# Designing a nanobody against a head decoration protein

The target was the head decoration protein of a Phycisphaerae bacterium.

Target sequence: MTKRWIGAADVDITARGEQVVAHRSAATAVTDKVNVTSDGQTALAANADRICAVLVNDSDTDVYIKLGDTPAVGTGIKLNAYGGSFAITAANLYTGIVTAICASAEAKALLVTEF

Starting nanobody, numbered sequentially rather than by an antibody scheme: QVQLVESGGGLVQAGDSLRLSCAASGRISSSYTLAWFRQAPGKEREFVAAIIWSDGKTYYADSVRGRFTISKDNAKNTVNLRMNSLKSEDTAIYYCAAGRIAYPDYIRNERNYNYWGQGTQVTVSS

Predicted structure:
């Protein structure tokens, strides 16, 4: 295979001139329930191999998440009570820490899946 | 989901050493902090020591610093507490706990731990 320079980088091409791409996939996933309180929690640790994550607020109070920053009630990405959700996918891939917090001193369920 | 089972408790003399072990069934994610808490008869449950699974950083209650050592074994999926120079004041039920804690300042707060073992008794006689 002879690579041909096209602009700033070499790319693999098919015999028809199409760019070759490879999609990452996972054979396993990690599923957990995070007890979120007003103290703030790690919802997902940094994971360089992450290709997808889904976070779902399964509680009666709003949960606030942040990508890579200190969580605070009323800032970041708000997951509304009773099913508010956020997904990290190839379109918005982020491999760092995700933090979460809510206004309640009692633990509130945040459901997380990562692969 | 993490299930925690403590072992290694027993009756020992003051000045002795003892090793507690906490076996985790299921996968411990790098987001977890593992900790030991203890509860003496008639007292509130109190923090003893913690270890952050991802980087191995450790934290100790002042009453045990220098005497107790918390460690982890990634291959065996266990957390250990080596207790040296035991005192009668160390008599308690010792609980292993796991939680996802964003800030070290809250690592001592038992409400932030959502998985708990059933406890193992440590009795230190004089």
């Amino acid at each position: 295979m002879t690579k041909r320079w096209i602009g700033a980088a070499d790319v693999d091409i098919t015999a028809r001139g199409e760019q070759v791409v490879a999609h990452r996939s996972a054979a396993t996933a990690v599923t957990d329930k995070v007890n979120v309180t007003s103290d703030g929690q790690t919802a997902l640790a940094a994971n360089a191999d992450r290709i997808c994550a889904v976070l779902v607020n399964d509680s009666d109070t709003d949960v606030y998440i942040k990508l890579g920053d200190t969580p605070a009630v009323g800032t970041g990405i708000k997951l509304n009570a009773y099913g508010g959700s956020f997904a990290i996918t190839a379109a918005n891939l982020y491999t760092g820490i995700v933090t979460a917090i809510c206004a309640s001193a009692e633990a509130k369920a945040l459901l997380v899946t990562e692969f | 989901q993490v299930q925690l089972v403590e072992s290694g408790g027993g009756l020992v003399q003051a000045g002795d050493s003892l090793r507690l072990s906490c076996a985790a069934s299921g996968r411990i994610s790098s987001s977890y902090t593992l900790a030991w808490f203890r509860q003496a008869p008639g007292k509130e449950r109190e923090f003893v020591a913690a270890i952050i699974w991802s980087d191995g950083k450790t934290y100790y209650a002042d009453s045990v610093r220098g005497r107790f050592t918390i460690s982890k074994d990634n291959a065996k999926n266990t957390v250990n507490l080596r207790m040296n120079s035991l005192k009668s004041e160390d008599t308690a039920i010792y609980y292993c706990a796991a939680g996802r804690i964003a800030y070290p300042d809250y690592i001592r707060n038992e409400r932030n731990y959502n998985y708990w073992g059933q406890g193992t008794q440590v009795t230190v006689s004089s």

Every structure and binding outcome here was computed, and nothing was measured experimentally.

## 1. R100H and A102F

Both substitutions lay in the binder's CDR3 loop. Arg100 had formed a salt bridge with target Asp32, rested against Val34 and Thr42, and hydrogen-bonded to the Ala43 backbone. Ala102 had touched target Gly40 and Gln41.

The design was predicted to bind far better and became the baseline. His100 hydrogen-bonded to target Asp32 and lay against Val34 and Gln41, while Phe102 spread across target Gln41, Asp69, Thr70, Pro71, Ile97 and Thr99. The phenyl ring probably buried surface that alanine could not reach, although neither substitution was tested alone.

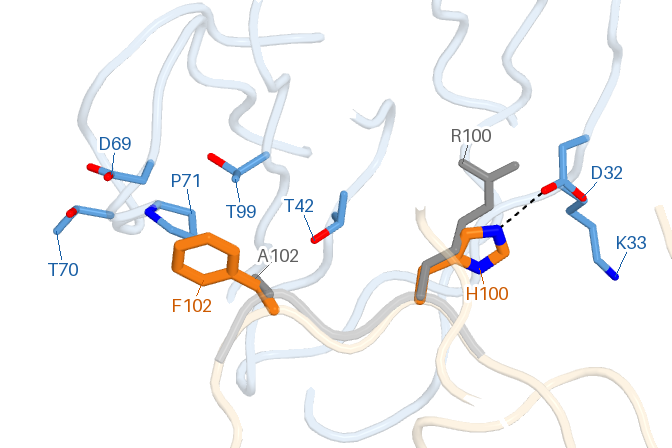
R100H and A102F near target Asp32, Thr42, Thr70 and Pro71, with old side chains gray, new ones orange and target residues blue. Each close-up shows one of several predicted models, with close polar atoms joined by dashes; the text counts only contacts that most of the models share.

## 2. N114T

Asn114 in CDR3 had lain against target Asn35 and hydrogen-bonded to the Lys33 backbone. Threonine was computed to be favorable here and joined the baseline.

Thr114 contacted both residues and bonded to the Asn35 backbone, while the backbone of binder Tyr113 gained a hydrogen bond to Asn35. Being beta-branched, threonine favors an extended chain, which may have aligned this segment with the target strand.

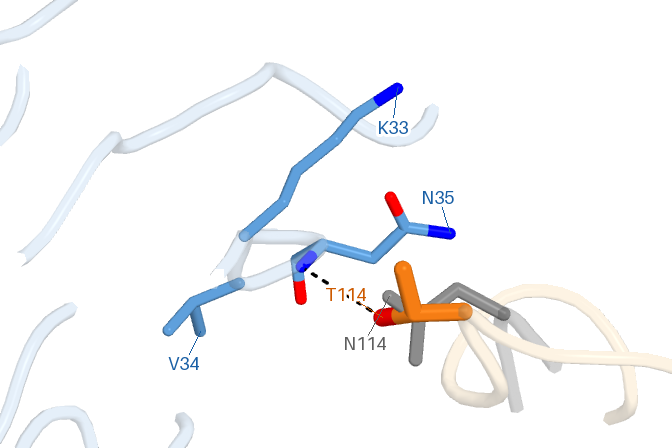
N114T beside target Lys33, Val34 and Asn35.

## 3. S30M

Ser30 in CDR1 had only grazed target Ala45. With methionine, predicted binding was essentially unchanged, and the baseline stood. Met30 made the same glancing contact, suggesting that this position was too peripheral for the longer side chain to matter.

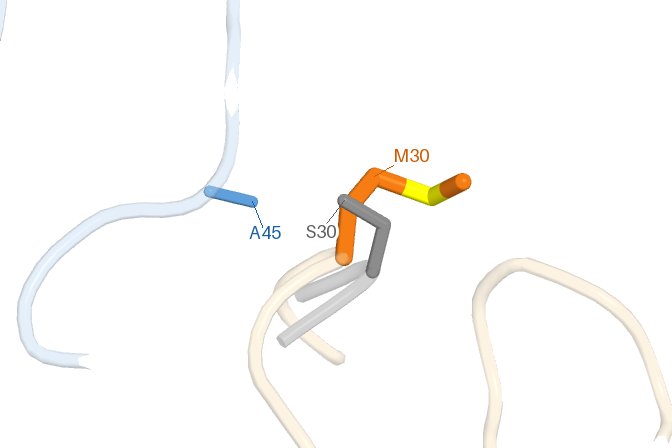
S30M near target Ala45.

## 4. Y32L and Y106K

Binder Tyr32 in CDR1 had leaned on target Asp32 and hydrogen-bonded to it, while Tyr106 in CDR3 had rested on target Asp39. The pair was expected to reduce affinity greatly and was dropped.

Leu32 had no lasting target contact, whereas Lys106 formed a salt bridge with Asp39. That charge pair apparently could not make up for the missing tyrosines. Surface salt bridges often yield little, because both charges must shed water to meet.

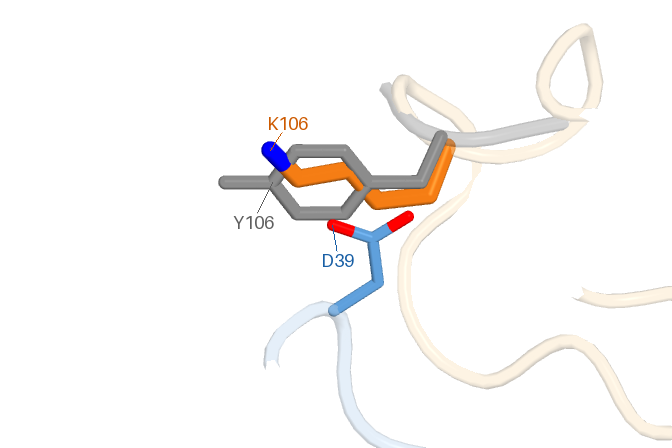
Y106K beside target Asp39.

## 5. Y113T and T114M

In CDR3, the Tyr113 backbone had bonded to target Asn35, and Thr114 had lain along Lys33 and Asn35. This design was predicted to bind far worse and was discarded.

Its placement on the target was too uncertain for contacts to explain the result. One possibility is that the substitutions disturbed the segment following the target strand.

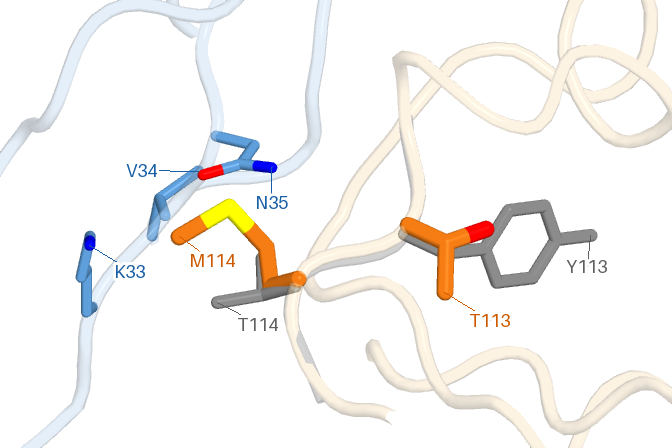
Y113T and T114M, laid onto the earlier design's pose, beside target Lys33, Val34 and Asn35.

## 6. Y103H

Tyr103 in CDR3 had only brushed target Asp39, Thr70 and Pro71. The substitution was computed to be unfavorable, so tyrosine stayed.

His103 made no persistent contact. The loss of such faint contacts hardly explains the result, though the larger ring may have helped shape the loop.

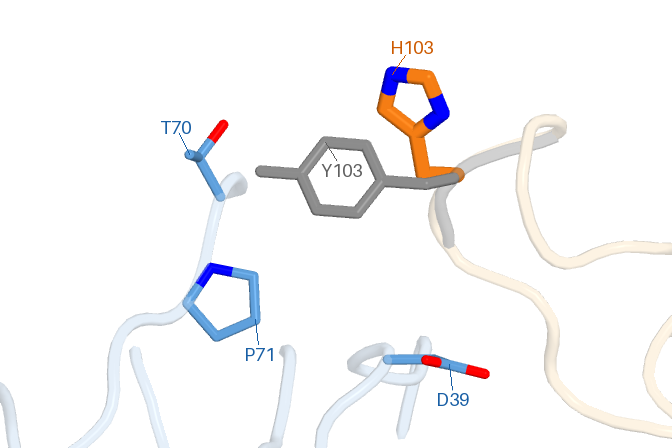
Y103H near target Asp39, Thr70 and Pro71.

## 7. Y106H and Y115Q

Of these CDR3 tyrosines, Tyr106 had touched target Asp39, and Tyr115 had hydrogen-bonded to target Asp32 and the Lys33 backbone. Replacing both was expected to reduce affinity sharply, and the baseline was kept.

No reliable bound arrangement emerged. Losing the hydrogen bonds of Tyr115 is a plausible cause, but its effect could not be separated from that of Y106H.

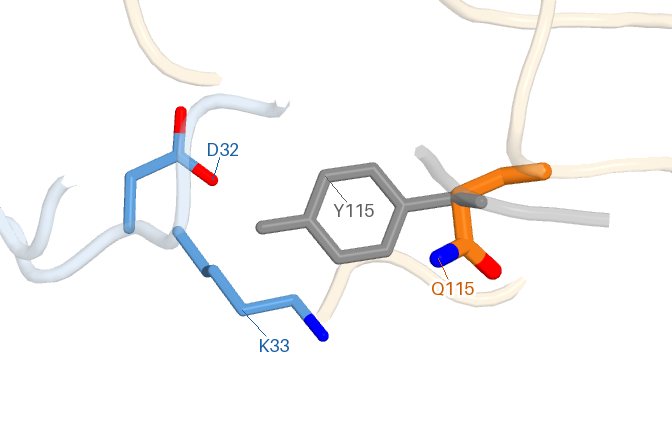
Y115Q near target Asp32 and Lys33.

## 8. Y106K and T114D

Binder Tyr106 had rested on target Asp39, while Thr114 had contacted target Lys33 and bonded to the Asn35 backbone. The combination was computed to be strongly unfavorable and was set aside.

Lys106 again paired with Asp39. Asp114 hydrogen-bonded to Asn35 but lost Lys33, and binder Gln1 and Asn109 lost their bonds to target Thr31 and Asp39, respectively. Aspartate's poor fit to extended strands may have contributed, as may the lysine.

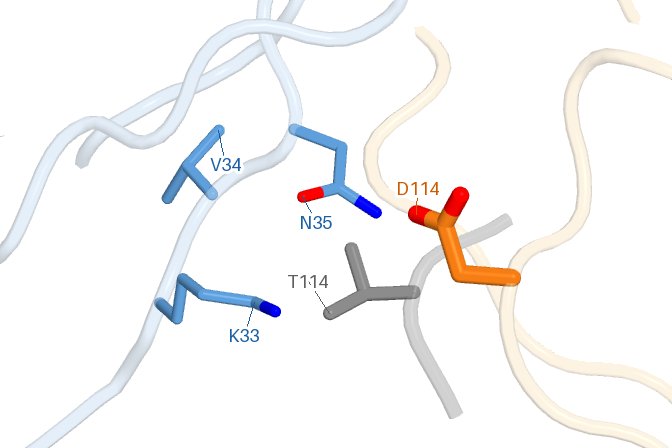
T114D beside target Lys33, Val34 and Asn35.

## 9. Y32L

This design changed only binder Tyr32, the CDR1 partner of target Asp32. It was predicted to bind worse and was not retained.

Leu32 again lacked a stable contact, although the backbone of binder Ile101 gained a bond to target Thr42. Leucine cannot replace tyrosine's hydrogen-bonding hydroxyl, which probably mattered. The larger setback in design 4 suggested that Y106K had carried its own cost.

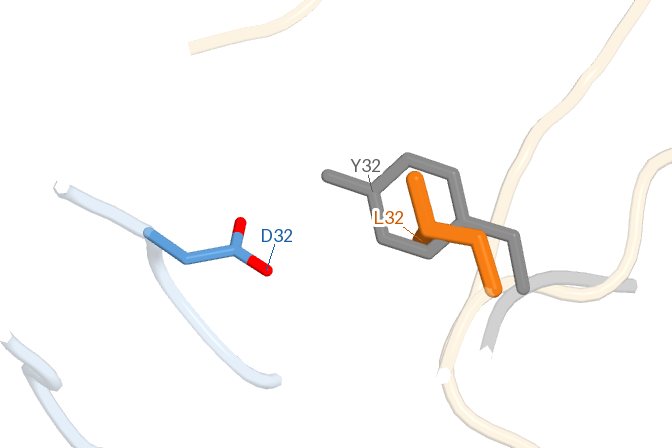
Y32L near target Asp32.

## 10. Y32G

Glycine replaced the same tyrosine, whose side chain had met target Asp32. This substitution was expected to reduce affinity, leaving the baseline in place.

Gly32 did not engage the target. With both a hydrophobic side chain and none at all faring worse, the likeliest shared cause was loss of the tyrosine's contact with the aspartate.

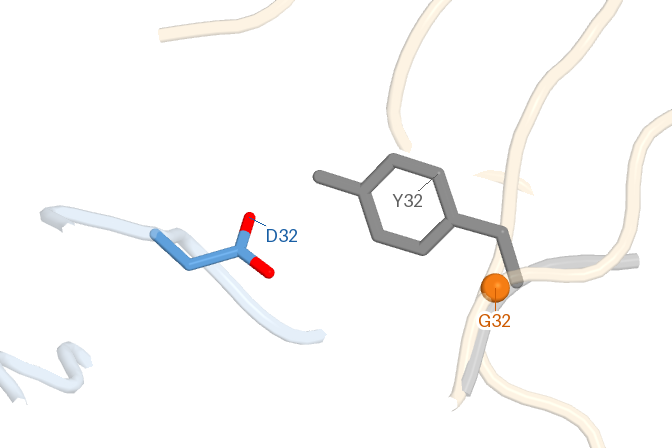
Y32G near target Asp32.

## 11. N112D

Asn112 in CDR3 had hydrogen-bonded to target Thr37, Asp39 and Gln41. Aspartate was computed to be about neutral and was not adopted.

Asp112 kept the bonds to Thr37 and Gln41 but lost the one to Asp39, now a nearby like charge. The contacts did not explain this tolerance, though the surviving bonds may have sufficed.

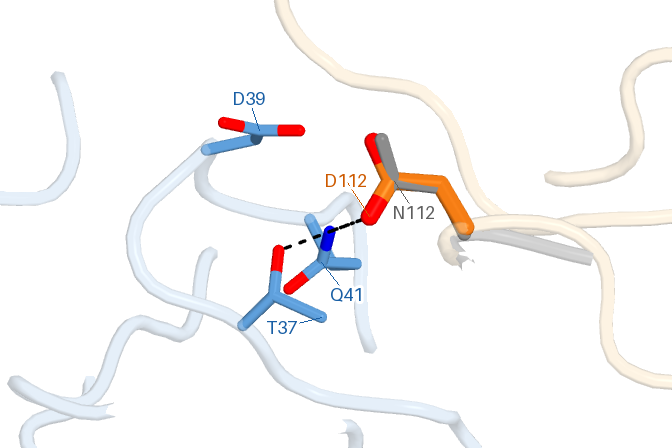
N112D among target Thr37, Asp39 and Gln41.

## 12. Y106F and N109Y

Both CDR3 residues had met target Asp39, Tyr106 through packing and Asn109 through a hydrogen bond. The design was predicted to bind about as well as the baseline, which remained unchanged.

Phe106 preserved the packing, Tyr109 scarcely reached Asp39, and binder Arg111 lost its bond to the target Ala105 backbone. Unless opposing effects cancelled, neither the Tyr106 hydroxyl nor the Asn109 bond was essential.

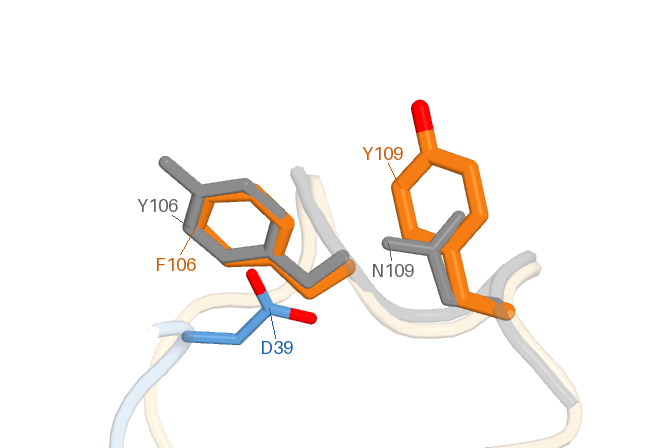
Y106F and N109Y around target Asp39.

## 13. H100N and Y113L

In CDR3, His100 had bonded to target Asp32 and touched Val34 and Gln41, while the Tyr113 backbone had bonded to target Asn35. Together the substitutions were computed to be highly unfavorable, and neither was kept.

Asn100 retained the packing and bonded to the target Thr42 backbone, but lost Asp32. Leu113 only skimmed Asn35, and binder Tyr115 lost its bond to the target Lys33 backbone. The hold on this strand seemed to loosen, through either substitution or both.

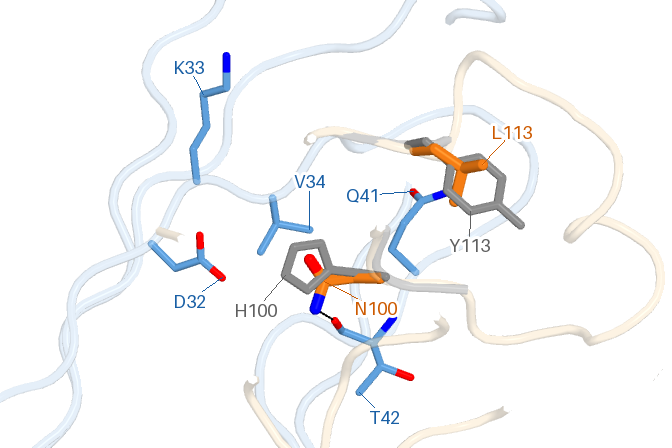
H100N and Y113L with target Asp32, Lys33, Val34, Gln41 and Thr42.

## 14. H100T and R111D

Binder His100 had bonded to target Asp32. Arg111, also in CDR3, had formed a salt bridge with target Asp39 and contacted Thr37 and Ala105. Predicted binding was far worse, so the baseline held.

The complex could not be modelled with confidence. Aspartate may have been repelled by Asp39, and threonine may have fallen short of Asp32, but both ideas remained conjecture.

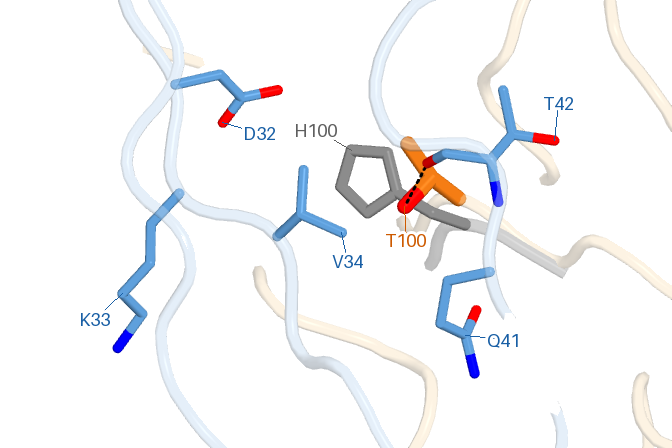
H100T near target Asp32, Val34, Gln41 and Thr42.

## 15. S29R and R111H

Ser29 in CDR1 had made no consistent contact, whereas Arg111 in CDR3 had engaged target Thr37, Asp39 and Ala105. These substitutions were expected to enhance affinity and were carried forward.

Arg29 lay against target Val30 and formed salt bridges with Asp32 and Glu114. His111 gave up the arginine's contacts, and its backbone bonded to target Asn35, while binder Thr114 gained a bond to the target Lys33 backbone. Better charge matching, closer strand pairing or both could explain the gain.

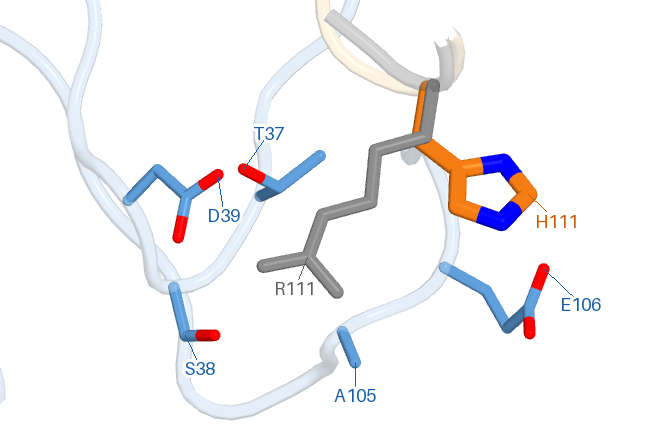
R111H near target Thr37, Asp39 and Ala105.

## What the predictions favor

Design 15 was the best overall. It carried S29R, R100H, A102F, R111H and N114T, had a confidently modelled interface, and was predicted to bind far better than the starting nanobody.

Final sequence: QVQLVESGGGLVQAGDSLRLSCAASGRIRSSYTLAWFRQAPGKEREFVAAIIWSDGKTYYADSVRGRFTISKDNAKNTVNLRMNSLKSEDTAIYYCAAGHIFYPDYIRNEHNYTYWGQGTQVTVSS

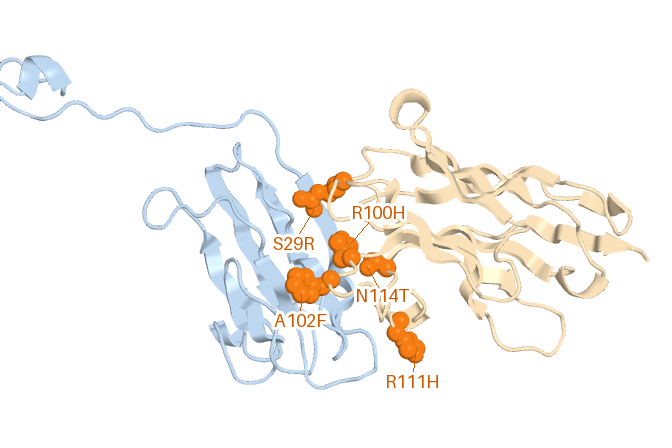
The final complex, with the target pale blue, the binder pale orange and side chains that differ from the start as orange spheres.

The predictions favor a binder that surrounds target Asp32 with hydrogen-bond donors and positive charge, here Arg29, Tyr32, His100 and Tyr115. They also favor a CDR3 that follows target Lys33 to Asn35 through backbone hydrogen bonds, with a strand-friendly threonine at binder position 114. Aromatic rings suit binder positions 102 and 103 near target Pro71, and position 106 against target Asp39. A small polar residue suits position 112 beside target Thr37 and Gln41, while binder positions 30 and 109 appear more permissive.

The predictions argue against removing binder Tyr32 or shrinking Tyr103. Paired substitutions also caution against lysine at 106, acidic residues at 111 or 114, small polar replacements for His100, and disturbing Tyr113 through Tyr115. A new salt bridge alone is no assurance of better predicted binding.